Tuning a nanobody against a DUF3293 protein

The target, a DUF3293 domain-containing protein from Nitrosomonas: MPSTLSEELVGKYLAAQYQVWIDTSVVTLQIGCQSAPLAALLQATGNRSAVYVTACNPASEVATSQENQSAMARLYERLACYSNHIYRGTGIDPSGEWPAEESLLALGIDLSIAKKIGDEFGQNAIVWIDSAAIPHLVLLC

The starting nanobody: DVQLQESGGGLVQAGGSLRLSCAASGSTSGAWMQGWWRQAPGKEREFVARIISDGSISLADSVKGRFTISIDSAENTLALQMNRLKPEDTAVYYCFAFINRSYWGQGTQVTVSS

Predicted complex (target, then binder):
Amino acid sequence: MPSTLSEELVGKYLAAQYQVWIDTSVVTLQIGCQSAPLAALLQATGNRSAVYVTACNPASEVATSQENQSAMARLYERLACYSNHIYRGTGIDPSGEWPAEESLLALGIDLSIAKKIGDEFGQNAIVWIDSAAIPHLVLLC
Amino acid sequence: DVQLQESGGGLVQAGGSLRLSCAASGSTSGAWMQGWWRQAPGKEREFVARIISDGSISLADSVKGRFTISIDSAENTLALQMNRLKPEDTAVYYCFAFINRSYWGQGTQVTVSS
Repeated sequence: MPSTLSEELVGKYLAAQYQVWIDTSVVTLQIGCQSAPLAALLQATGNRSAVYVTACNPASEVATSQENQSAMARLYERLACYSNHIYRGTGIDPSGEWPAEESLLALGIDLSIAKKIGDEFGQNAIVWIDSAAIPHLVLLC
Repeated sequence: DVQLQESGGGLVQAGGSLRLSCAASGSTSGAWMQGWWRQAPGKEREFVARIISDGSISLADSVKGRFTISIDSAENTLALQMNRLKPEDTAVYYCFAFINRSYWGQGTQVTVSS
């Protein structure tokens, strides 16, 4: 089925800056652009994929800080069932219309599991990173 | 970089108690989340307890009322007090911390005999 998300919302997801802490540096991921630092991380940890996902603001509806913190803790717990390599991230809307969203990057999670987790946390989309460290936007609705 | 080391595991009879400790060899200042997971033979790893940076605590339903989690920031240690232990609590217990990424301990064996 085609996505029911607006073109405007999908455009914001495509333009977003998906930041992640790797070692002592912040690495910015962009949809469609290979990330050399992430490629090195995947190889060093023996992983062939990753998911970048948030539990904040389900269905793109703004939630309180406490609601988002609770949801992010549950997201970590779900991801930790499948991955020993989880990193702190922040999704940035460069237009400034949406607040920065705390996110997690988890290495070594299958795409099918990543989609199920995104659905469980009410997310419209997740970012899937392939073995070449190229992020892909994956729409869930 | 942070390294975590568990201690306090061992063999105990059902109904007994154990206290696990997790020492960190680096700063856990600013940690978002600290806690414990466990894995029994042939089972998936399962969540036990955690504290997040706002001080809120969560425990798995299977251990509520029996286990208590705490942090001694002066000693840079995380503790898990386990009371009224049951044979089904038998597992390797892993300490974890999340700062800018996940860190895991090597695990300590807890065995509860009937």

The site combines a helical surface, including target Gln69, Ala73, Tyr76 and Glu77, with a strand running from His85 to Arg88 and the nearby Trp21. The binder's CDR1, CDR2 and framework meet the helical surface, while CDR3 pairs with the strand. Residues are numbered sequentially along each chain, without an antibody numbering scheme. All structures and outcomes here are computed, and no binding has been measured. Each candidate makes swaps in the baseline, the best binder design so far.

The first candidate carries p.Ile99Val and p.Asn100Tyr in CDR3. Ile99 grazes target Arg88, while Asn100 rests on target Trp21 and pairs backbones with Arg88. The predicted binding verdict is unfavorable, and the starting design stays. Both new residues keep the old contacts, which leaves the loss unexplained.

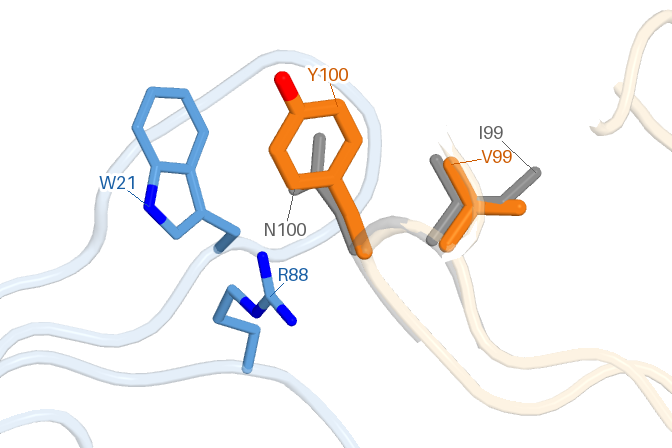
The swaps p.Asn100Tyr and p.Ile99Val beside target Trp21 and Arg88, with old side chains gray, new ones orange and target residues blue. Here and below, any dashes link polar atoms that lie close in one sampled model; the text follows the consensus of the predictions, so the two can differ.

Next come p.Ile52Gln in CDR2 and p.Arg101Ser in CDR3. Ile52 brushes target Gln69 and Ala73, and Arg101 lies against target Tyr87. Under these swaps, the modelled interface becomes much weaker. The local contacts persist, but binder Trp32 gives up its hydrogen bond to target Gln69 and its packing on Tyr76, meeting Arg88 instead. Serine may also cover the tyrosine ring less well than arginine.

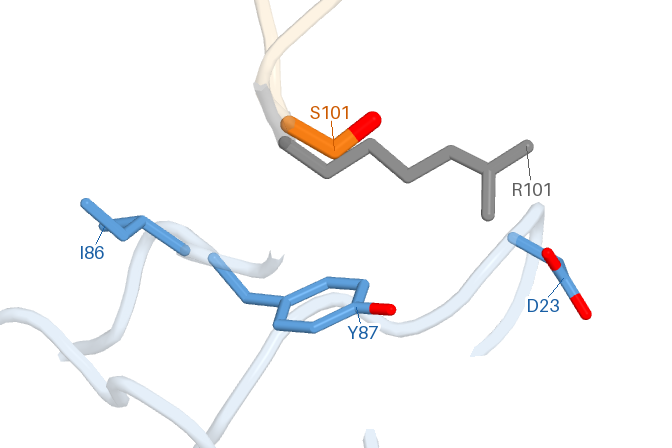
Binder p.Arg101Ser near target Ile86 and Tyr87.

Another candidate combines p.Phe98Leu, p.Asn100Phe and p.Ser102Asp. Phe98 spans target Tyr76, Ile86, Tyr87, Arg88 and Leu104; Asn100 meets target Trp21 and Arg88; Ser102 hydrogen-bonds to the target backbone at Asn84 and Ile86. With these swaps, the binder likely ranks above the baseline, and all three are carried forward. Leu98 touches only Tyr76 and Arg88, and Phe100 keeps the old contacts. Asp102 lets go of Asn84 but packs on Tyr76 and Ile86 and hydrogen-bonds to both. Linking helix and strand this way may help, though no swap is isolated.

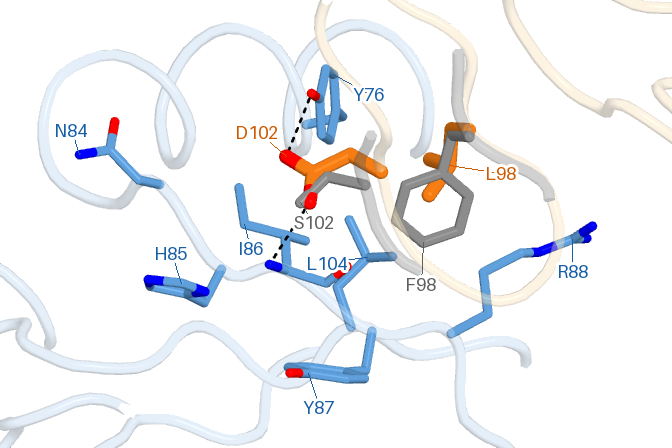
Binder p.Ser102Asp and p.Phe98Leu among target Tyr76, Asn84 to Arg88, and Leu104.

Consider p.Leu98Phe with p.Phe100Gln. Leu98 sits between target Tyr76 and Arg88, and Phe100 lies on target Trp21. The pair leaves predicted binding about the same and is not adopted. Phe98 recovers its wider contacts and Gln100 still meets Trp21, while binder Ile99 loses a backbone hydrogen bond to Arg88. This hints that Asp102 matters in the previous gain, although the two swaps could offset each other.

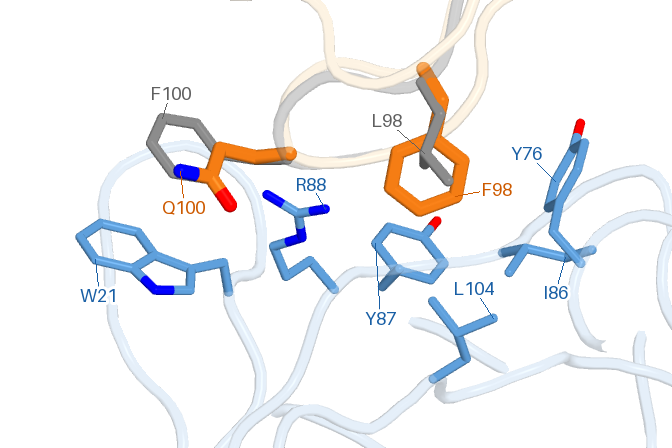
Binder p.Leu98Phe and p.Phe100Gln with target Trp21, Tyr76, Ile86 to Arg88, and Leu104.

The next pair is p.Trp32Asn and p.Arg101Lys. Trp32, in CDR1, covers target Gln69, Met72, Ala73 and Arg88, while Arg101 packs on and hydrogen-bonds to target Tyr87. For predicted binding, the pair is very harmful. The model cannot place the binder reliably. A small amide probably cannot replace the broad indole, and lysine keeps arginine's charge without its flat guanidinium group.

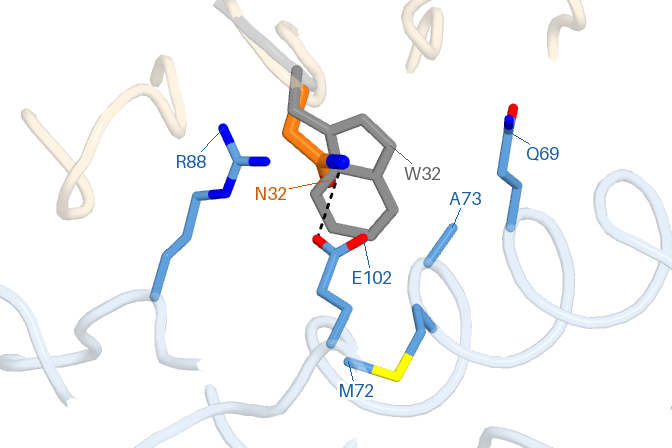
Binder p.Trp32Asn facing target Gln69, Met72, Ala73 and Arg88.

Now take p.Gly30Tyr, p.Phe100Ala and p.Asp102Gln. Gly30 skims target Arg88, Phe100 rests on target Trp21, and Asp102 links target Tyr76 and Ile86. According to the prediction, this binder is far worse at holding the target. Tyr30 finds no lasting partner, Ala100 still touches Trp21, and Gln102 shifts a hydrogen bond from the Ile86 backbone to that of Asn84. Binder Arg101 loses its bond to target Tyr87. Less cover over Trp21 or a less flexible CDR1 could contribute.

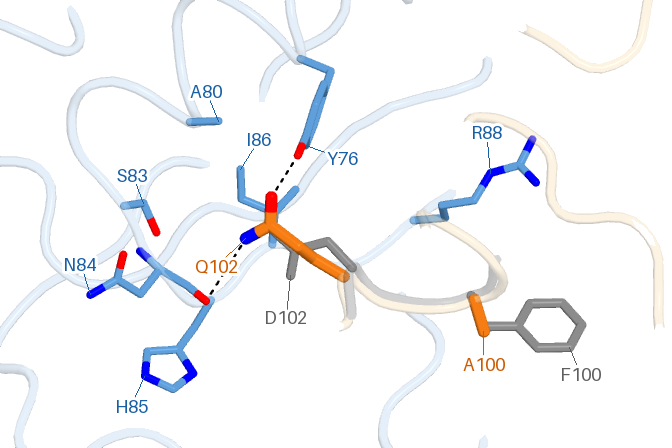
Binder p.Asp102Gln and p.Phe100Ala near target Tyr76, Asn84, Ile86 and Arg88.

The swaps p.Met33Ser and p.Arg50Gly face the helix, where Met33 packs against target Ala73 and Tyr76, and Arg50 forms a salt bridge with target Glu77. The computed verdict is strongly unfavorable. No trustworthy complex emerges, plausibly because hydrophobic packing and a charge partner disappear together.

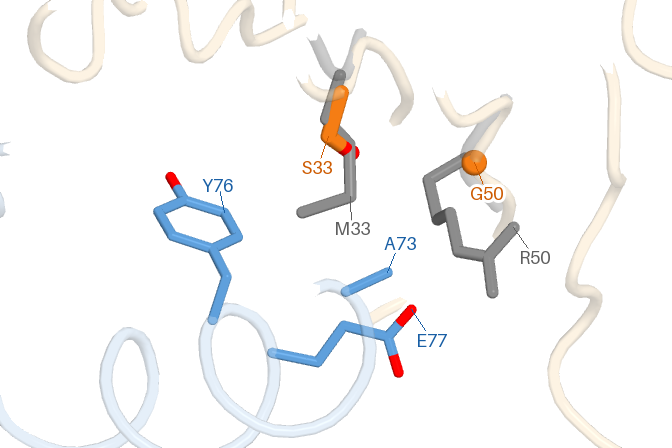
Binder p.Met33Ser and p.Arg50Gly opposite target Ala73, Tyr76 and Glu77.

In the following candidate, p.Asp54Glu joins p.Arg101Gly. Asp54 only just reaches target Gln69, whereas Arg101 packs on and bonds to target Tyr87. Under these swaps, the interface is predicted to weaken. The longer Glu54 packs on Gln69, but Gly101 merely skims target Ile86 and Tyr87. The new contact apparently does not repay the missing arginine.

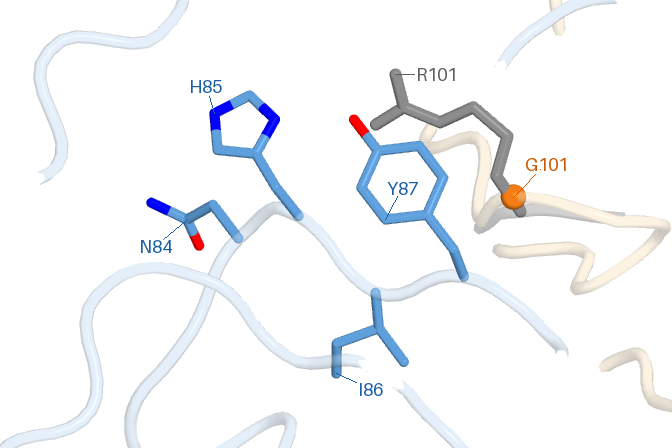
Binder p.Arg101Gly alongside target Asn84 to Tyr87.

Next are p.Trp32Phe and p.Ser58Ala. Trp32 lies across target Gln69, Met72, Ala73 and Arg88, and Ser58, in CDR2, has no persistent target contact. With this pair, the binder likely outranks the baseline, and it becomes the new one. Phe32 keeps the same partners, Ala58 stays clear of the target, and binder Arg101 adds a hydrogen bond to target His85. The smaller ring may fit more easily, but an indirect effect of Ala58 remains possible.

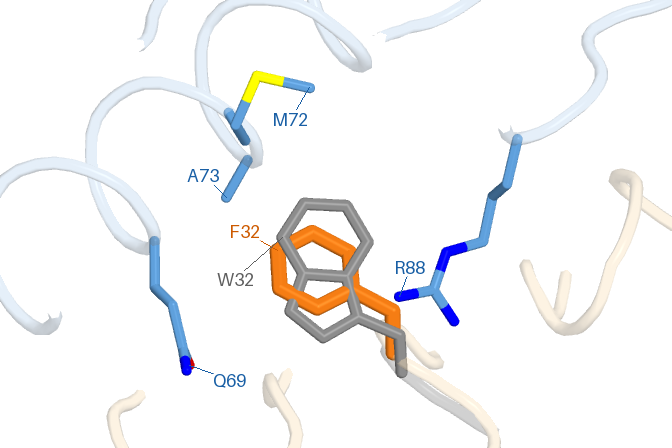
Binder p.Trp32Phe against target Gln69, Met72, Ala73 and Arg88.

Turn to p.Phe96Leu and p.Ile99Val. Phe96 packs on target Tyr76, and the Ile99 backbone bonds to target Arg88. The pair hurts predicted binding and is dropped. Both contacts survive, so they offer no clear explanation. Leucine may suit the tyrosine less well than a ring does, but Val99 has now appeared in two weaker candidates and is also suspect.

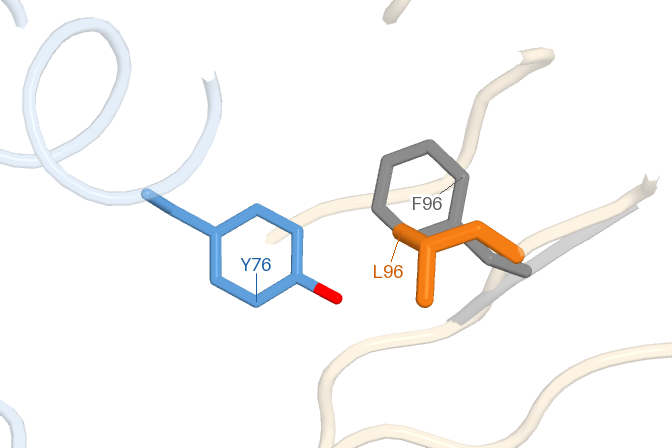
Binder p.Phe96Leu next to target Tyr76.

The swaps p.Phe96Tyr and p.Asp102Thr both border target Tyr76, which Phe96 packs against and Asp102 links to target Ile86. For modelled binding, they make little difference, and the baseline stands. Tyr96 preserves the ring contact. Thr102 keeps the hydrogen bonds, though not the packing on Ile86, suggesting that a short polar side chain can serve here without a charge.

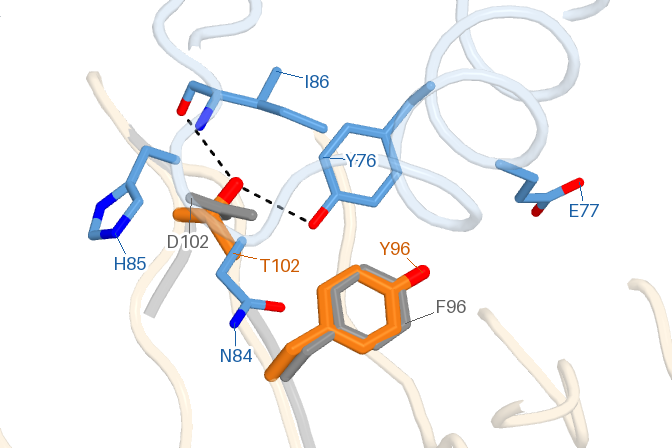
Binder p.Asp102Thr and p.Phe96Tyr around target Tyr76 and Ile86.

Then come p.Phe32Trp and p.Arg101Tyr. Phe32 covers target Gln69, Met72, Ala73 and Arg88, while Arg101 bonds to target His85 and Tyr87. According to the model, the binder is now worse at holding the target. Trp32 adds a hydrogen bond to Gln69, but Tyr101 only packs on Tyr87, without arginine's bonds. Either their loss or the return to tryptophan could be responsible.

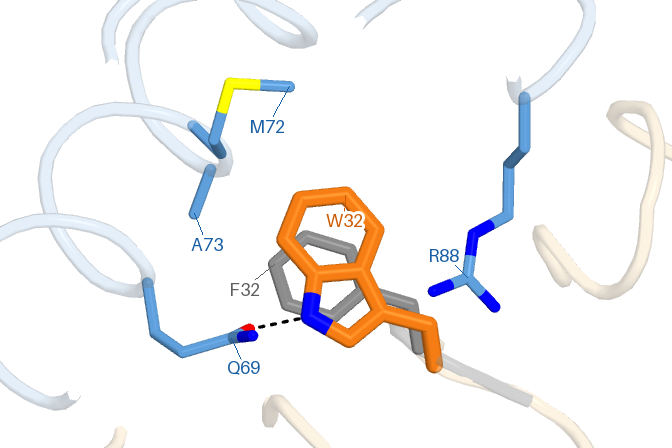
Binder p.Phe32Trp with target Gln69, Met72, Ala73 and Arg88.

Another CDR3 pair is p.Leu98Pro and p.Arg101Asn. Leu98 contacts target Tyr76 and Arg88, and Arg101 engages target His85 and Tyr87. The predicted verdict is sharply unfavorable, with no dependable binding geometry. Proline may distort the backbone leading into the strand pairing, and asparagine lacks arginine's reach.

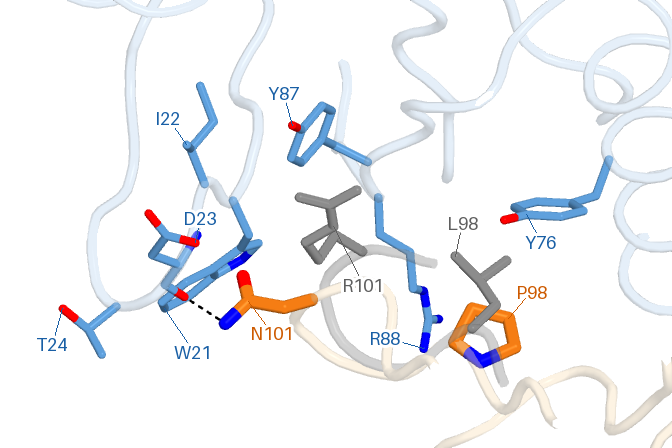
Binder p.Arg101Asn and p.Leu98Pro near target Trp21, Tyr76, Tyr87 and Arg88.

Back at the helix, p.Met33Ile and p.Arg50Val replace the methionine on target Ala73 and Tyr76 and the arginine paired with target Glu77. Under these swaps, the computed interface becomes far weaker, and the binder's position is uncertain. Isoleucine is still hydrophobic, which points toward the lost salt bridge, although its branched shape may also fit poorly.

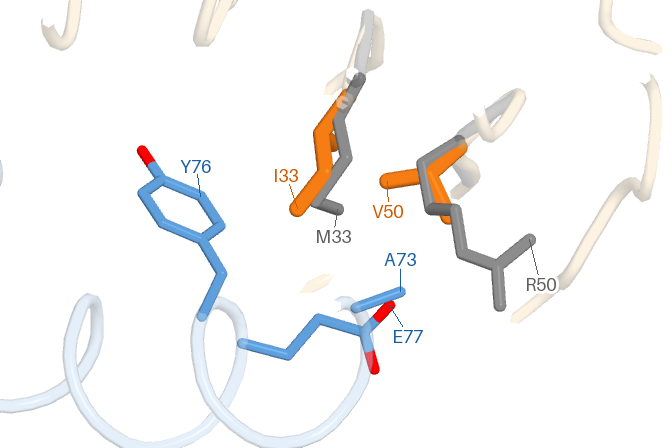
Binder p.Met33Ile and p.Arg50Val, overlaid on the baseline pose, by target Ala73, Tyr76 and Glu77.

A further candidate brings together p.Arg50Ser, p.Ser53Tyr and p.Leu98Tyr. Arg50 pairs with target Glu77, Ser53 brushes target Gln69, and Leu98 meets target Tyr76 and Arg88. With these swaps, the binder likely ranks far below the baseline. The model settles on no convincing complex, as with each earlier replacement of Arg50. The salt bridge is therefore the leading suspect, though either tyrosine could crowd the interface.

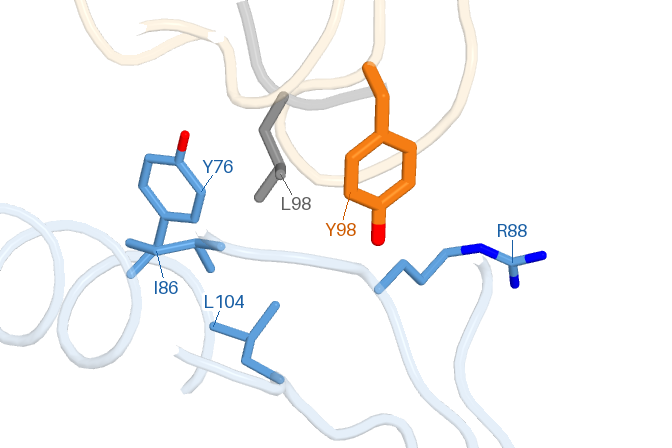
Binder p.Leu98Tyr among target Tyr76, Ile86, Arg88 and Leu104.

Now consider p.Met33Leu and p.Phe100Arg. Met33 rests on target Ala73 and Tyr76, while Phe100 lies on target Trp21 and pairs backbones with Arg88. The pair helps predicted binding, and both swaps enter the baseline. All these contacts remain, and binder Ile52 now packs on Ala73. Leucine may offer similar bulk with less flexibility, and arginine could make a cation–π interaction with Trp21, but their contributions cannot be separated.

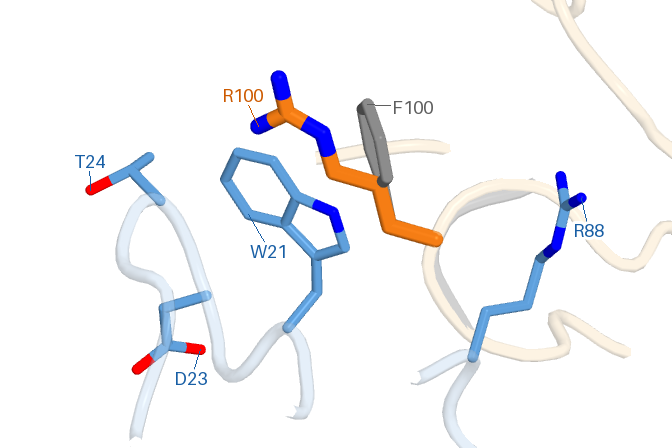
Binder p.Phe100Arg near target Trp21, Asp23, Thr24 and Arg88.

The swaps p.Leu33Val and p.Leu98Asp alter two leucines on target Tyr76, with Leu33 also touching target Ala73 and Leu98 touching target Arg88. For predicted binding, they are severely harmful, leaving no reliable placement. Valine may be too short, and aspartate probably puts a charge where nonpolar packing is preferred, despite the nearby arginine.

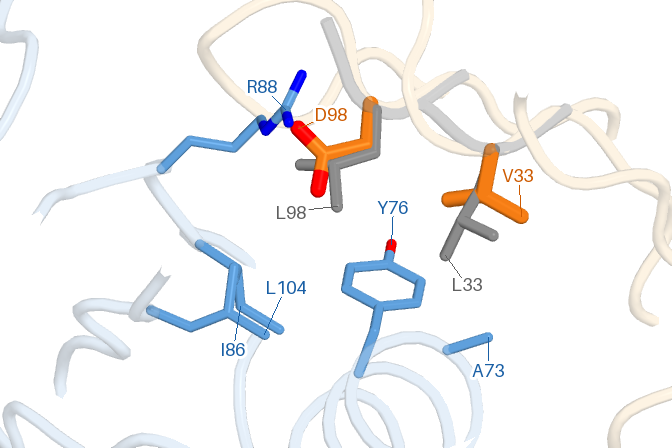
Binder p.Leu98Asp and p.Leu33Val, overlaid on the baseline pose, near target Ala73, Tyr76 and Arg88.

The best design overall carries p.Trp32Phe, p.Met33Leu, p.Ser58Ala, p.Phe98Leu, p.Asn100Arg and p.Ser102Asp. It is predicted to bind far better than the starting nanobody, with a confidently modelled interface.

Its sequence: DVQLQESGGGLVQAGGSLRLSCAASGSTSGAFLQGWWRQAPGKEREFVARIISDGSIALADSVKGRFTISIDSAENTLALQMNRLKPEDTAVYYCFALIRRDYWGQGTQVTVSS

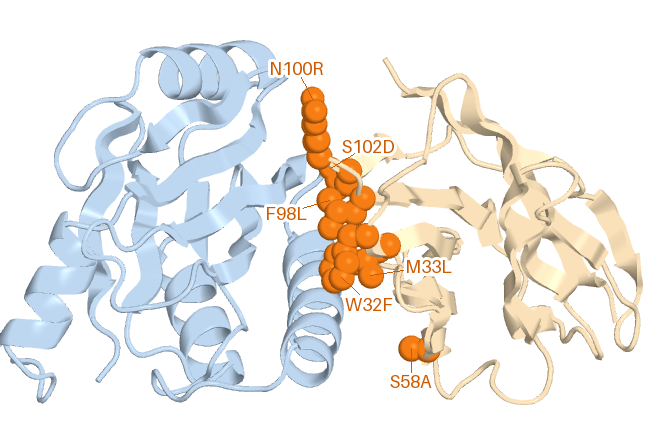
The final complex, with the target pale blue, the binder pale orange and side chains that differ from the start as orange spheres.

Against the target's helical surface, the predictions favor phenylalanine at binder position 32, leucine at 33, an aromatic ring at 96, and leucine or phenylalanine at 98, together covering target Met72, Ala73 and Tyr76. They favor keeping binder Arg50 opposite target Glu77. Framework Trp37, Arg45 and Phe47 support the site from target Glu77 to Asn84, but are never varied.

Along the strand, the predictions favor preserving backbone pairing with target Ile86 and Arg88. The preferred binder has isoleucine at 99, a large side chain such as arginine at 100 over target Trp21, arginine at 101 on target Tyr87, and a short polar residue, aspartate or perhaps threonine, at 102 beside target Tyr76. They disfavor replacing Arg50 or Arg101, a small polar residue at 32, small or beta-branched residues at 33, and proline or aspartate at 98. Because every candidate changes several residues, these preferences remain inferences from combined swaps.